# Antibody variants against Oceanospirillales acetolactate synthase

The target was acetolactate synthase from Oceanospirillales, possibly a single domain of it: MPQFNLHLVARNTPGCLERILNTSRVRGFEIMNFSAKLDRNERYYQIDLAVNSQRSQQSLIMQLAKQYDIRELTPVKMKRMIRSVAI

The starting antibody Fv, with heavy (HC) and light (LC) chains each numbered sequentially, was: VH: EVQLVESGGGLVQPGGSLRLSCAASGFTFSKADMNWVRQAPGKGLEWVGEITSKRKGATTHYAESVKGRFTISRDDSKNSLYLQMNSLKTEDTAVYYCARAEIVLVDLRIIPRGLDPWGQGTTVTVSS VL: DIVMTQTPLSLSVTPGQPASISCKSSQSLVSKDGNTYLNWVLQKPGQSPQRLIYEASKRSSGVPDRFSGSGSGTDFTLKISRVEAEDVGVYYCMQSLEDPTFGQGTKLEIK

Computed backbone of the complex, before any changes:
Amino acid sequence: MPQFNLHLVARNTPGCLERILNTSRVRGFEIMNFSAKLDRNERYYQIDLAVNSQRSQQSLIMQLAKQYDIRELTPVKMKRMIRSVAI
Amino acid sequence: EVQLVESGGGLVQPGGSLRLSCAASGFTFSKADMNWVRQAPGKGLEWVGEITSKRKGATTHYAESVKGRFTISRDDSKNSLYLQMNSLKTEDTAVYYCARAEIVLVDLRIIPRGLDPWGQGTTVTVSS
Amino acid sequence: DIVMTQTPLSLSVTPGQPASISCKSSQSLVSKDGNTYLNWVLQKPGQSPQRLIYEASKRSSGVPDRFSGSGSGTDFTLKISRVEAEDVGVYYCMQSLEDPTFGQGTKLEIK
Repeated sequence: MPQFNLHLVARNTPGCLERILNTSRVRGFEIMNFSAKLDRNERYYQIDLAVNSQRSQQSLIMQLAKQYDIRELTPVKMKRMIRSVAI
Repeated sequence: EVQLVESGGGLVQPGGSLRLSCAASGFTFSKADMNWVRQAPGKGLEWVGEITSKRKGATTHYAESVKGRFTISRDDSKNSLYLQMNSLKTEDTAVYYCARAEIVLVDLRIIPRGLDPWGQGTTVTVSS
Repeated sequence: DIVMTQTPLSLSVTPGQPASISCKSSQSLVSKDGNTYLNWVLQKPGQSPQRLIYEASKRSSGVPDRFSGSGSGTDFTLKISRVEAEDVGVYYCMQSLEDPTFGQGTKLEIK
């Protein structure tokens, strides 16, 4: 099953994190990892989202782009510790 | 063509109130996040605040220097952005610009490209 | 807030000569994907601001190629390869990573 990793910057509004998670899940993207860190000025979240789905990454991005508080969204490549865990 | 035109500036005494307007054309205003930026005489640019699109909740955020005194609003049916300024101080004397936050989707990325375009400005003078 | 600091604050240039303006930010403007959210804005005399450069180095539509932006992390430079009379005005750096903050401005004049 394909895994997609996204980095998002979202405005800190009521429900912003829940909307991102809910949009992903109801559209058929399984949440594999979600982390959110509030910026020091408390106005923005830095979000890392990893999802699994047979649906296209583009379809999720298009939905997230339409709906909420997302200022920035970037597909990212996860850094793997493959060489450190090769046993 | 994208245009932003501010109006409503004028002379006002300290403690007074003034309402600025920004008329938008050439783009889908209802989908845009809008900003106010000001420039005191002989000084640089200072961000005043933003209002997000209605779809994003029309949420407002303000610079600390104006918080509690200024209110940003929008009327999407009139393609208009407003700045209500209350309890005005002499340090609020400036040219006030409206500006659109340009956020684009390219190559599967949402990218904030700053403020573009800017309006022509309207002058607010707060003096006795 | 992210503090933006420009140098010099004033610059007098002979037409046809290069000009260089520096901008420093109090924190990195680089996002996780490597993009840099630094803008350059020009305000010509009697005019409203107009964006010249976005993402540190990309020219806005209609901006001549004699304008170039560069930089990484916290240090940025705007260069004009050959200054023309129409380039006079005040240049601001601005960050678009968060709520916008601006440098103090650099006034460019022709000698």

All structures and outcomes here were computed, and none was confirmed by experiment.

## The heavy-chain loops and their light-chain neighbours

Mutating HC isoleucine 110 to valine was predicted to impair binding. In CDR-H3, Ile110 had rested against target Ala65, Glu72 and Leu73, with a backbone-to-backbone hydrogen bond to Leu73. The mutant could not be placed reliably, but valine, one carbon shorter, probably underfilled this spot between helix and strand. The starting sequence remained the working design.

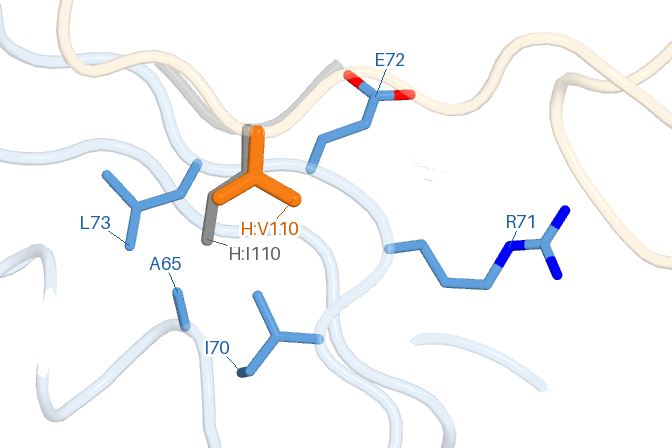
HC isoleucine 110 to valine, with the old side chain gray, the new one orange, and target residues including Ala65, Glu72 and Leu73 blue. Throughout, dashed lines are the polar contacts of just the one model drawn; some don't hold up in repeat predictions, and the text doesn't count them.

A mutant combining HC lysine 56 to tyrosine with LC glutamine 27 to leucine was predicted to bind far worse. HC Lys56 had leaned on target Tyr68, and LC Gln27 had hydrogen-bonded to target Arg40. Leucine's side chain cannot make that bond, but without a dependable structure or single mutants, neither change could be blamed alone.

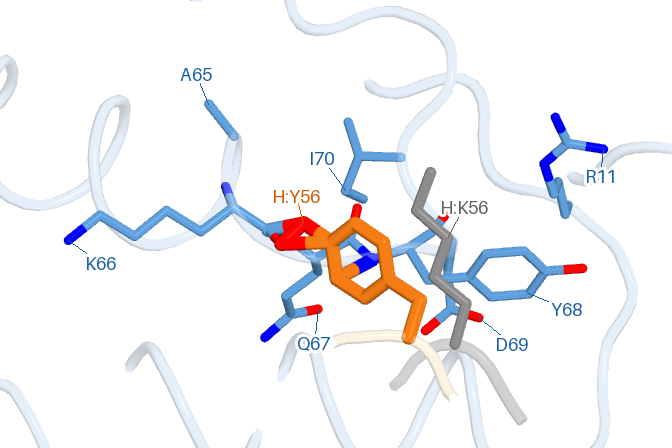
HC lysine 56 to tyrosine, near target Lys66 and Tyr68.

HC leucine 108 to glycine was predicted to impair binding severely. Leu108 had lain against Gln58 on a target helix. No clear binding mode emerged for the mutant; glycine presumably both removed that packing and loosened CDR-H3.

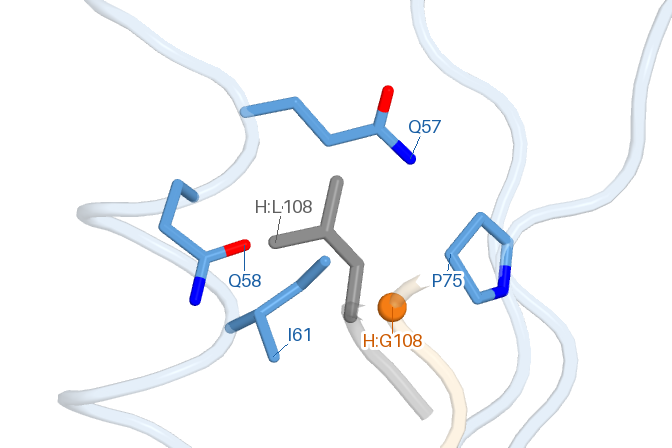
HC leucine 108 to glycine, with target Gln58, Ile61 and Pro75.

With HC proline 112 to aspartate, the antibody was predicted to bind much worse. Pro112 had sat against target Arg71 and Glu72. The mutant's placement was uncertain, but a carboxylate would have offered little nonpolar surface and may have been repelled by Glu72.

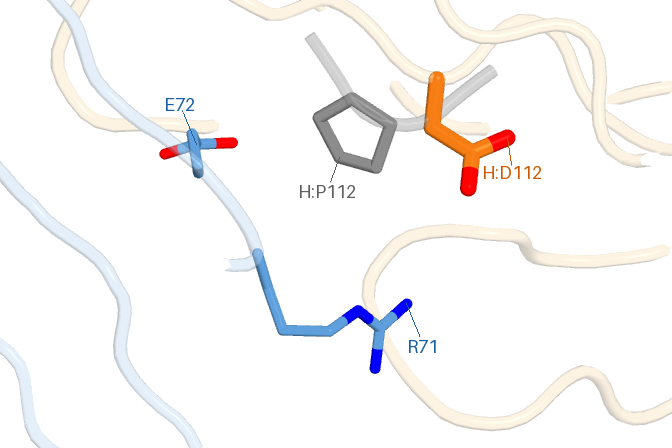
HC proline 112 to aspartate, beside target Arg71 and Glu72.

Together, HC isoleucine 110 to alanine and LC leucine 97 to threonine were predicted to impair binding greatly, and gave no trustworthy complex. LC Leu97 had bonded to target Arg71 through its backbone, which threonine could in principle still do. Lost packing at HC 110 would fit the valine result, although the pair did not separate the effects.

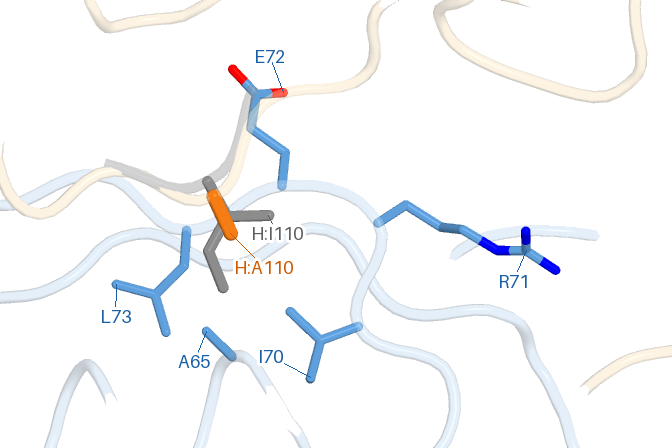
HC isoleucine 110 to alanine, with target Ala65, Glu72 and Leu73.

The mutant carrying LC serine 31 to tyrosine and LC glutamate 98 to isoleucine was predicted to bind far worse. Ser31 had hydrogen-bonded to target Glu72, while Glu98 had bonded to target Asn41 and Arg71 and rested on Tyr44. The new arrangement was unresolved. Lost polar contacts or added bulk may have outweighed any relief from removing an acid near target Asp39.

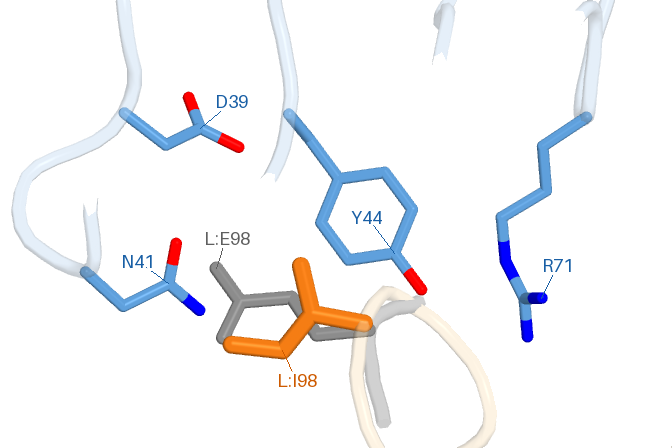
LC glutamate 98 to isoleucine, overlaid on the working design's pose, with target Asp39, Asn41, Tyr44 and Arg71.

## Around target Arg71 and Glu72

HC proline 112 to tryptophan was predicted to improve binding, and this mutant became the working design. Where proline had touched target Arg71 and Glu72, tryptophan lay against Arg71 alone, its broad ring plausibly suiting the arginine. The antibody also shifted: HC Thr59 met target Tyr68, and LC Glu98 moved away from target Asp39. LC Asp33 lost its hydrogen bond to target Thr74, and LC Asp99 its salt bridge to target Arg43, so the effect was probably more than local.

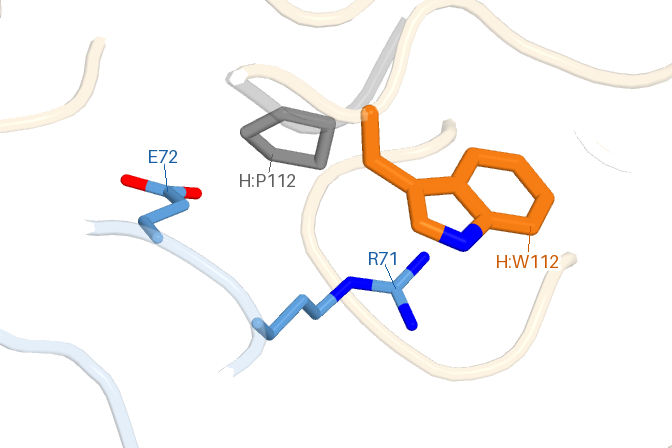
HC proline 112 to tryptophan, beside target Arg71 and Glu72.

Adding LC aspartate 33 to asparagine gave a mutant that was predicted to bind better, and it was carried forward. Asp33 in CDR-L1 had touched target Thr74 while holding a negative charge near target Glu72. The neutral amide hydrogen-bonded to both and also contacted target His7. LC Asn35 and Tyr37 gained bonds to Glu72 too, suggesting that removing the repulsion let the loop settle around the glutamate.

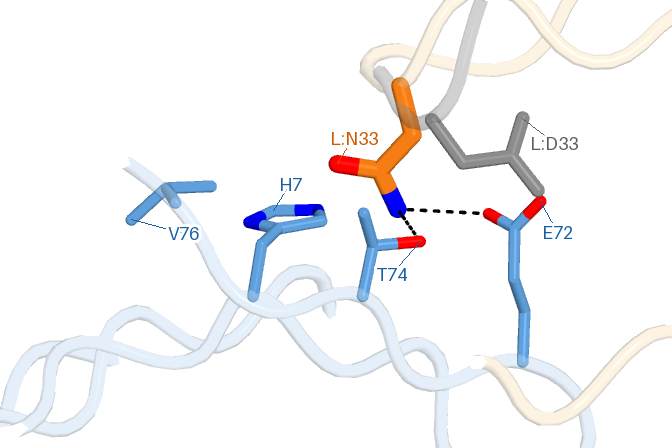
LC aspartate 33 to asparagine, with target His7, Glu72 and Thr74.

LC serine 96 to glutamate was predicted to impair binding and was not kept. Serine had only grazed target Arg71, whereas glutamate bonded to it through its own backbone. HC Trp112 gained a bond to the Arg71 backbone, but LC Glu98 lost its bond to that residue. These exchanges did not clearly explain the decline.

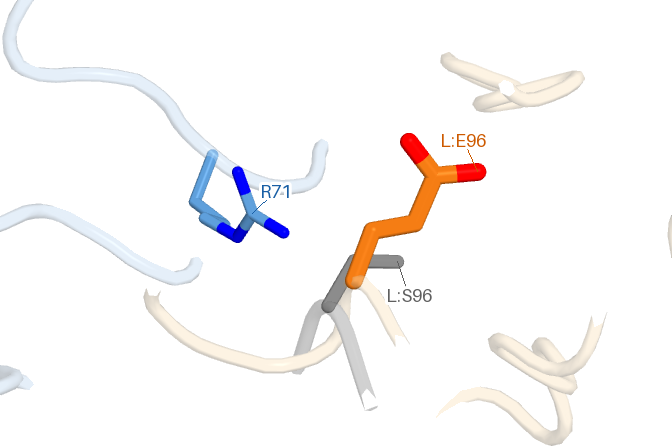
LC serine 96 to glutamate, next to target Arg71.

## The surface around target Thr74 and Pro75

Changing HC leucine 108 to isoleucine was predicted to impair binding sharply. In the working design, Leu108 reached target Gln58, Ile61 and Pro75; its isomer yielded no reliable complex. Since glycine had also fared badly, the site seemed to need leucine's shape as well as its hydrophobic bulk.

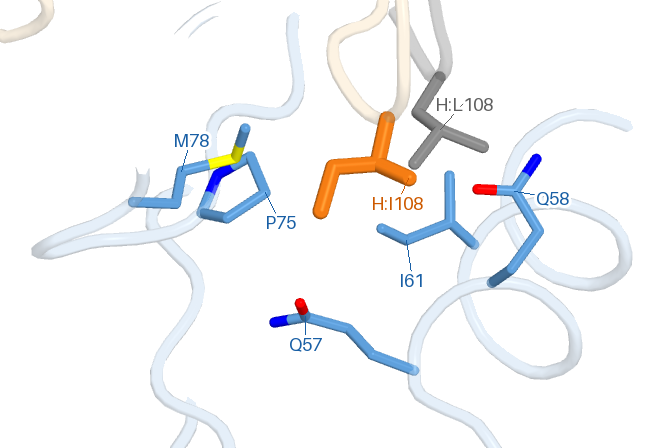
HC leucine 108 to isoleucine, with target Gln58, Ile61 and Pro75.

With HC threonine 52 to tyrosine and HC arginine 109 to tryptophan, the antibody was predicted to bind much worse. Thr52 had brushed target Tyr68, while tyrosine pressed against target Arg11 and Asp69. Tryptophan kept arginine's contact with target Thr74 and added Pro75, and HC Leu105 reached target Met62. However, LC Asn33 left target His7, and LC Asn35 lost its bond to target Glu72. The contacts did not account for so large a drop.

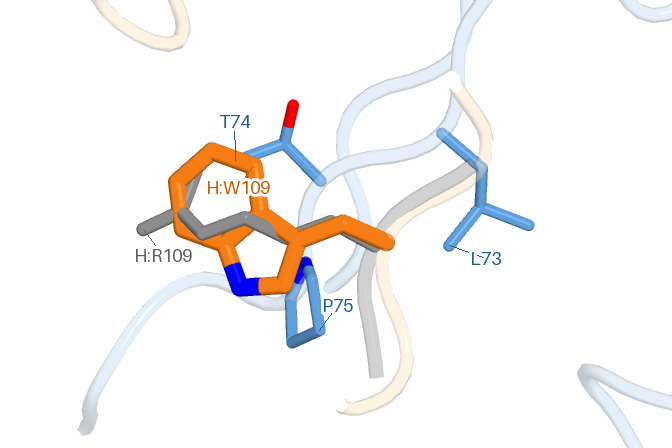
HC arginine 109 to tryptophan, by target Leu73, Thr74 and Pro75.

Pairing HC arginine 109 to glycine with LC asparagine 33 to tyrosine was predicted to impair binding severely, leaving the working design unchanged. Both original residues had touched target Thr74, and Asn33 had hydrogen-bonded to it and to target Glu72. No convincing placement was found; a floppier CDR-H3, a crowded CDR-L1 or both could have been responsible.

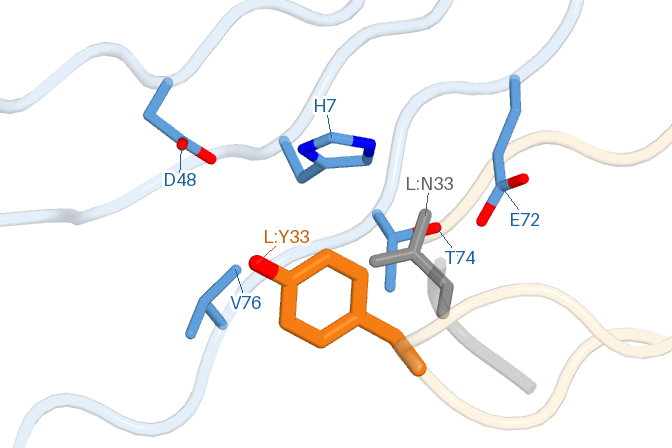
LC asparagine 33 to tyrosine, with target His7, Glu72 and Thr74.

The mutant with HC arginine 109 to histidine and LC asparagine 35 to lysine was predicted to bind better, and both mutations entered the working design. HC His109 covered target Pro75 as well as Thr74. LC Lys35 gave up asparagine's bond to target Glu72 and found no lasting partner, while LC Asn33 lost its packing against target His7 and Glu72 and its bond to Thr74. A compact ring against proline, or positive charge in the neighbourhood of Glu72, may have helped, but neither mutation was tried alone.

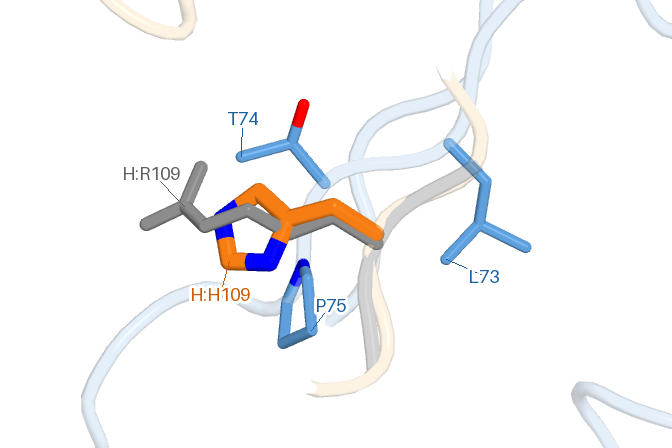
HC arginine 109 to histidine, by target Leu73, Thr74 and Pro75.

## CDR-H3 and CDR-L1 along the target strand

HC tryptophan 112 to methionine was predicted to impair binding, so tryptophan stayed. Methionine only skimmed target Arg71, where the ring had lain, and a new hydrogen bond from HC His61 to target Arg11 apparently did not compensate. This supported a preference for a broad, flat surface against Arg71.

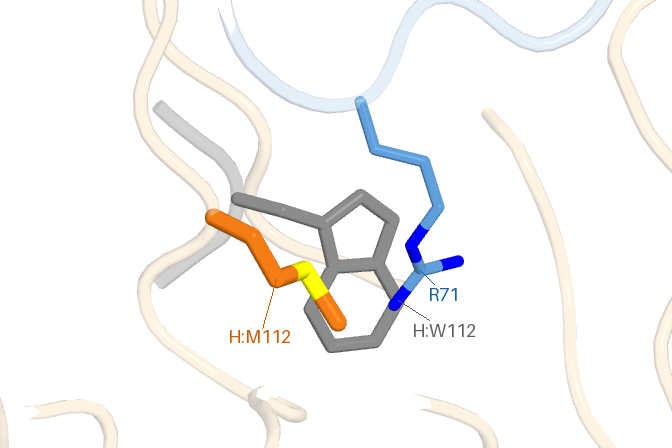
HC tryptophan 112 to methionine, next to target Arg71.

With LC serine 31 to isoleucine, the antibody was predicted to bind far worse. Serine's hydrogen bond to target Glu72 gave way to glancing contacts with target His7, Val9, Gln46 and Glu72. LC Leu97 lost its bond to target Arg71, HC Lys56 left target Lys66, and LC Glu98 approached the like-charged target Asp39. The larger, nonpolar side chain seemed to disturb the wider interface.

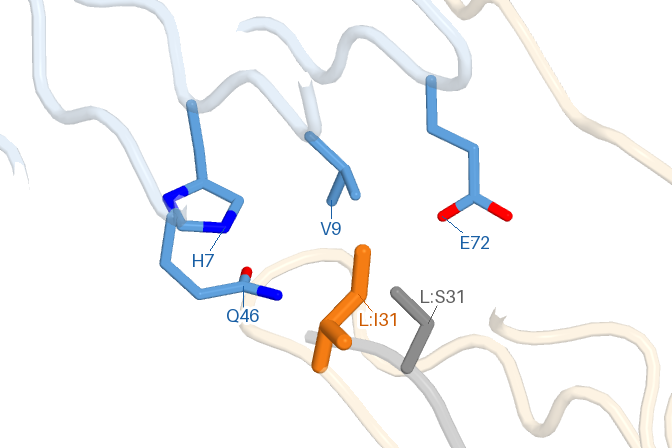
LC serine 31 to isoleucine, with target His7, Val9, Gln46 and Glu72.

LC serine 31 to histidine was predicted to impair binding greatly, with no well-defined complex. Histidine can form hydrogen bonds, so polarity alone appeared insufficient; the space beside target Glu72 probably called for something as small as serine.

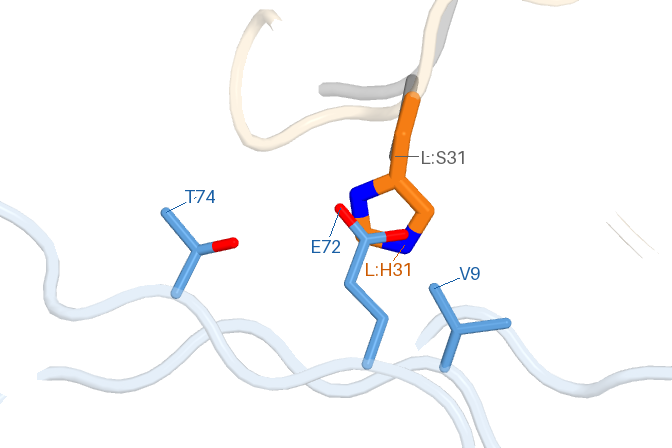
LC serine 31 to histidine, overlaid on the working design's pose, with target Val9, Glu72 and Thr74.

## The whole interface

The best design combined HC arginine 109 to histidine, HC proline 112 to tryptophan, LC aspartate 33 to asparagine and LC asparagine 35 to lysine. It was predicted to bind far better than the start.

Its sequence was: VH: EVQLVESGGGLVQPGGSLRLSCAASGFTFSKADMNWVRQAPGKGLEWVGEITSKRKGATTHYAESVKGRFTISRDDSKNSLYLQMNSLKTEDTAVYYCARAEIVLVDLHIIWRGLDPWGQGTTVTVSS VL: DIVMTQTPLSLSVTPGQPASISCKSSQSLVSKNGKTYLNWVLQKPGQSPQRLIYEASKRSSGVPDRFSGSGSGTDFTLKISRVEAEDVGVYYCMQSLEDPTFGQGTKLEIK

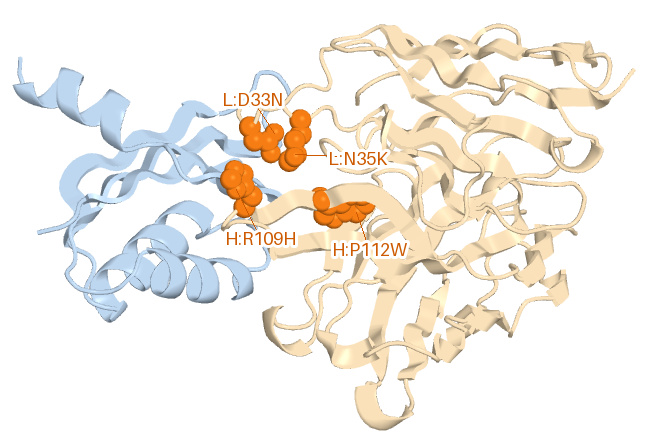
The final complex, with the target pale blue, the antibody pale orange and side chains differing from the start as orange spheres.

The predictions favored a binder that gripped the target strand from Arg71 to Pro75 and the adjacent helix. In CDR-H3 this meant closely fitted packing: leucine at HC 108, isoleucine at HC 110 with its backbone paired to target Leu73, and tryptophan at HC 112 against target Arg71. Around target Glu72, they favored neutral hydrogen-bond donors, namely a small serine at LC 31 and asparagine at LC 33, supported by LC Tyr37. HC His109 and LC Lys35 were favored only as a pair. Salt bridges from HC Glu50 and LC Asp99 to target Arg11, and from LC Glu98 to target Arg43, rounded out the modelled interface.

The predictions disfavored acids at HC 112, LC 33 and LC 96, bulk at LC 31, and trimming or reshaping the aliphatic side chains at HC 108 and 110. Added contacts alone did not ensure better predicted binding.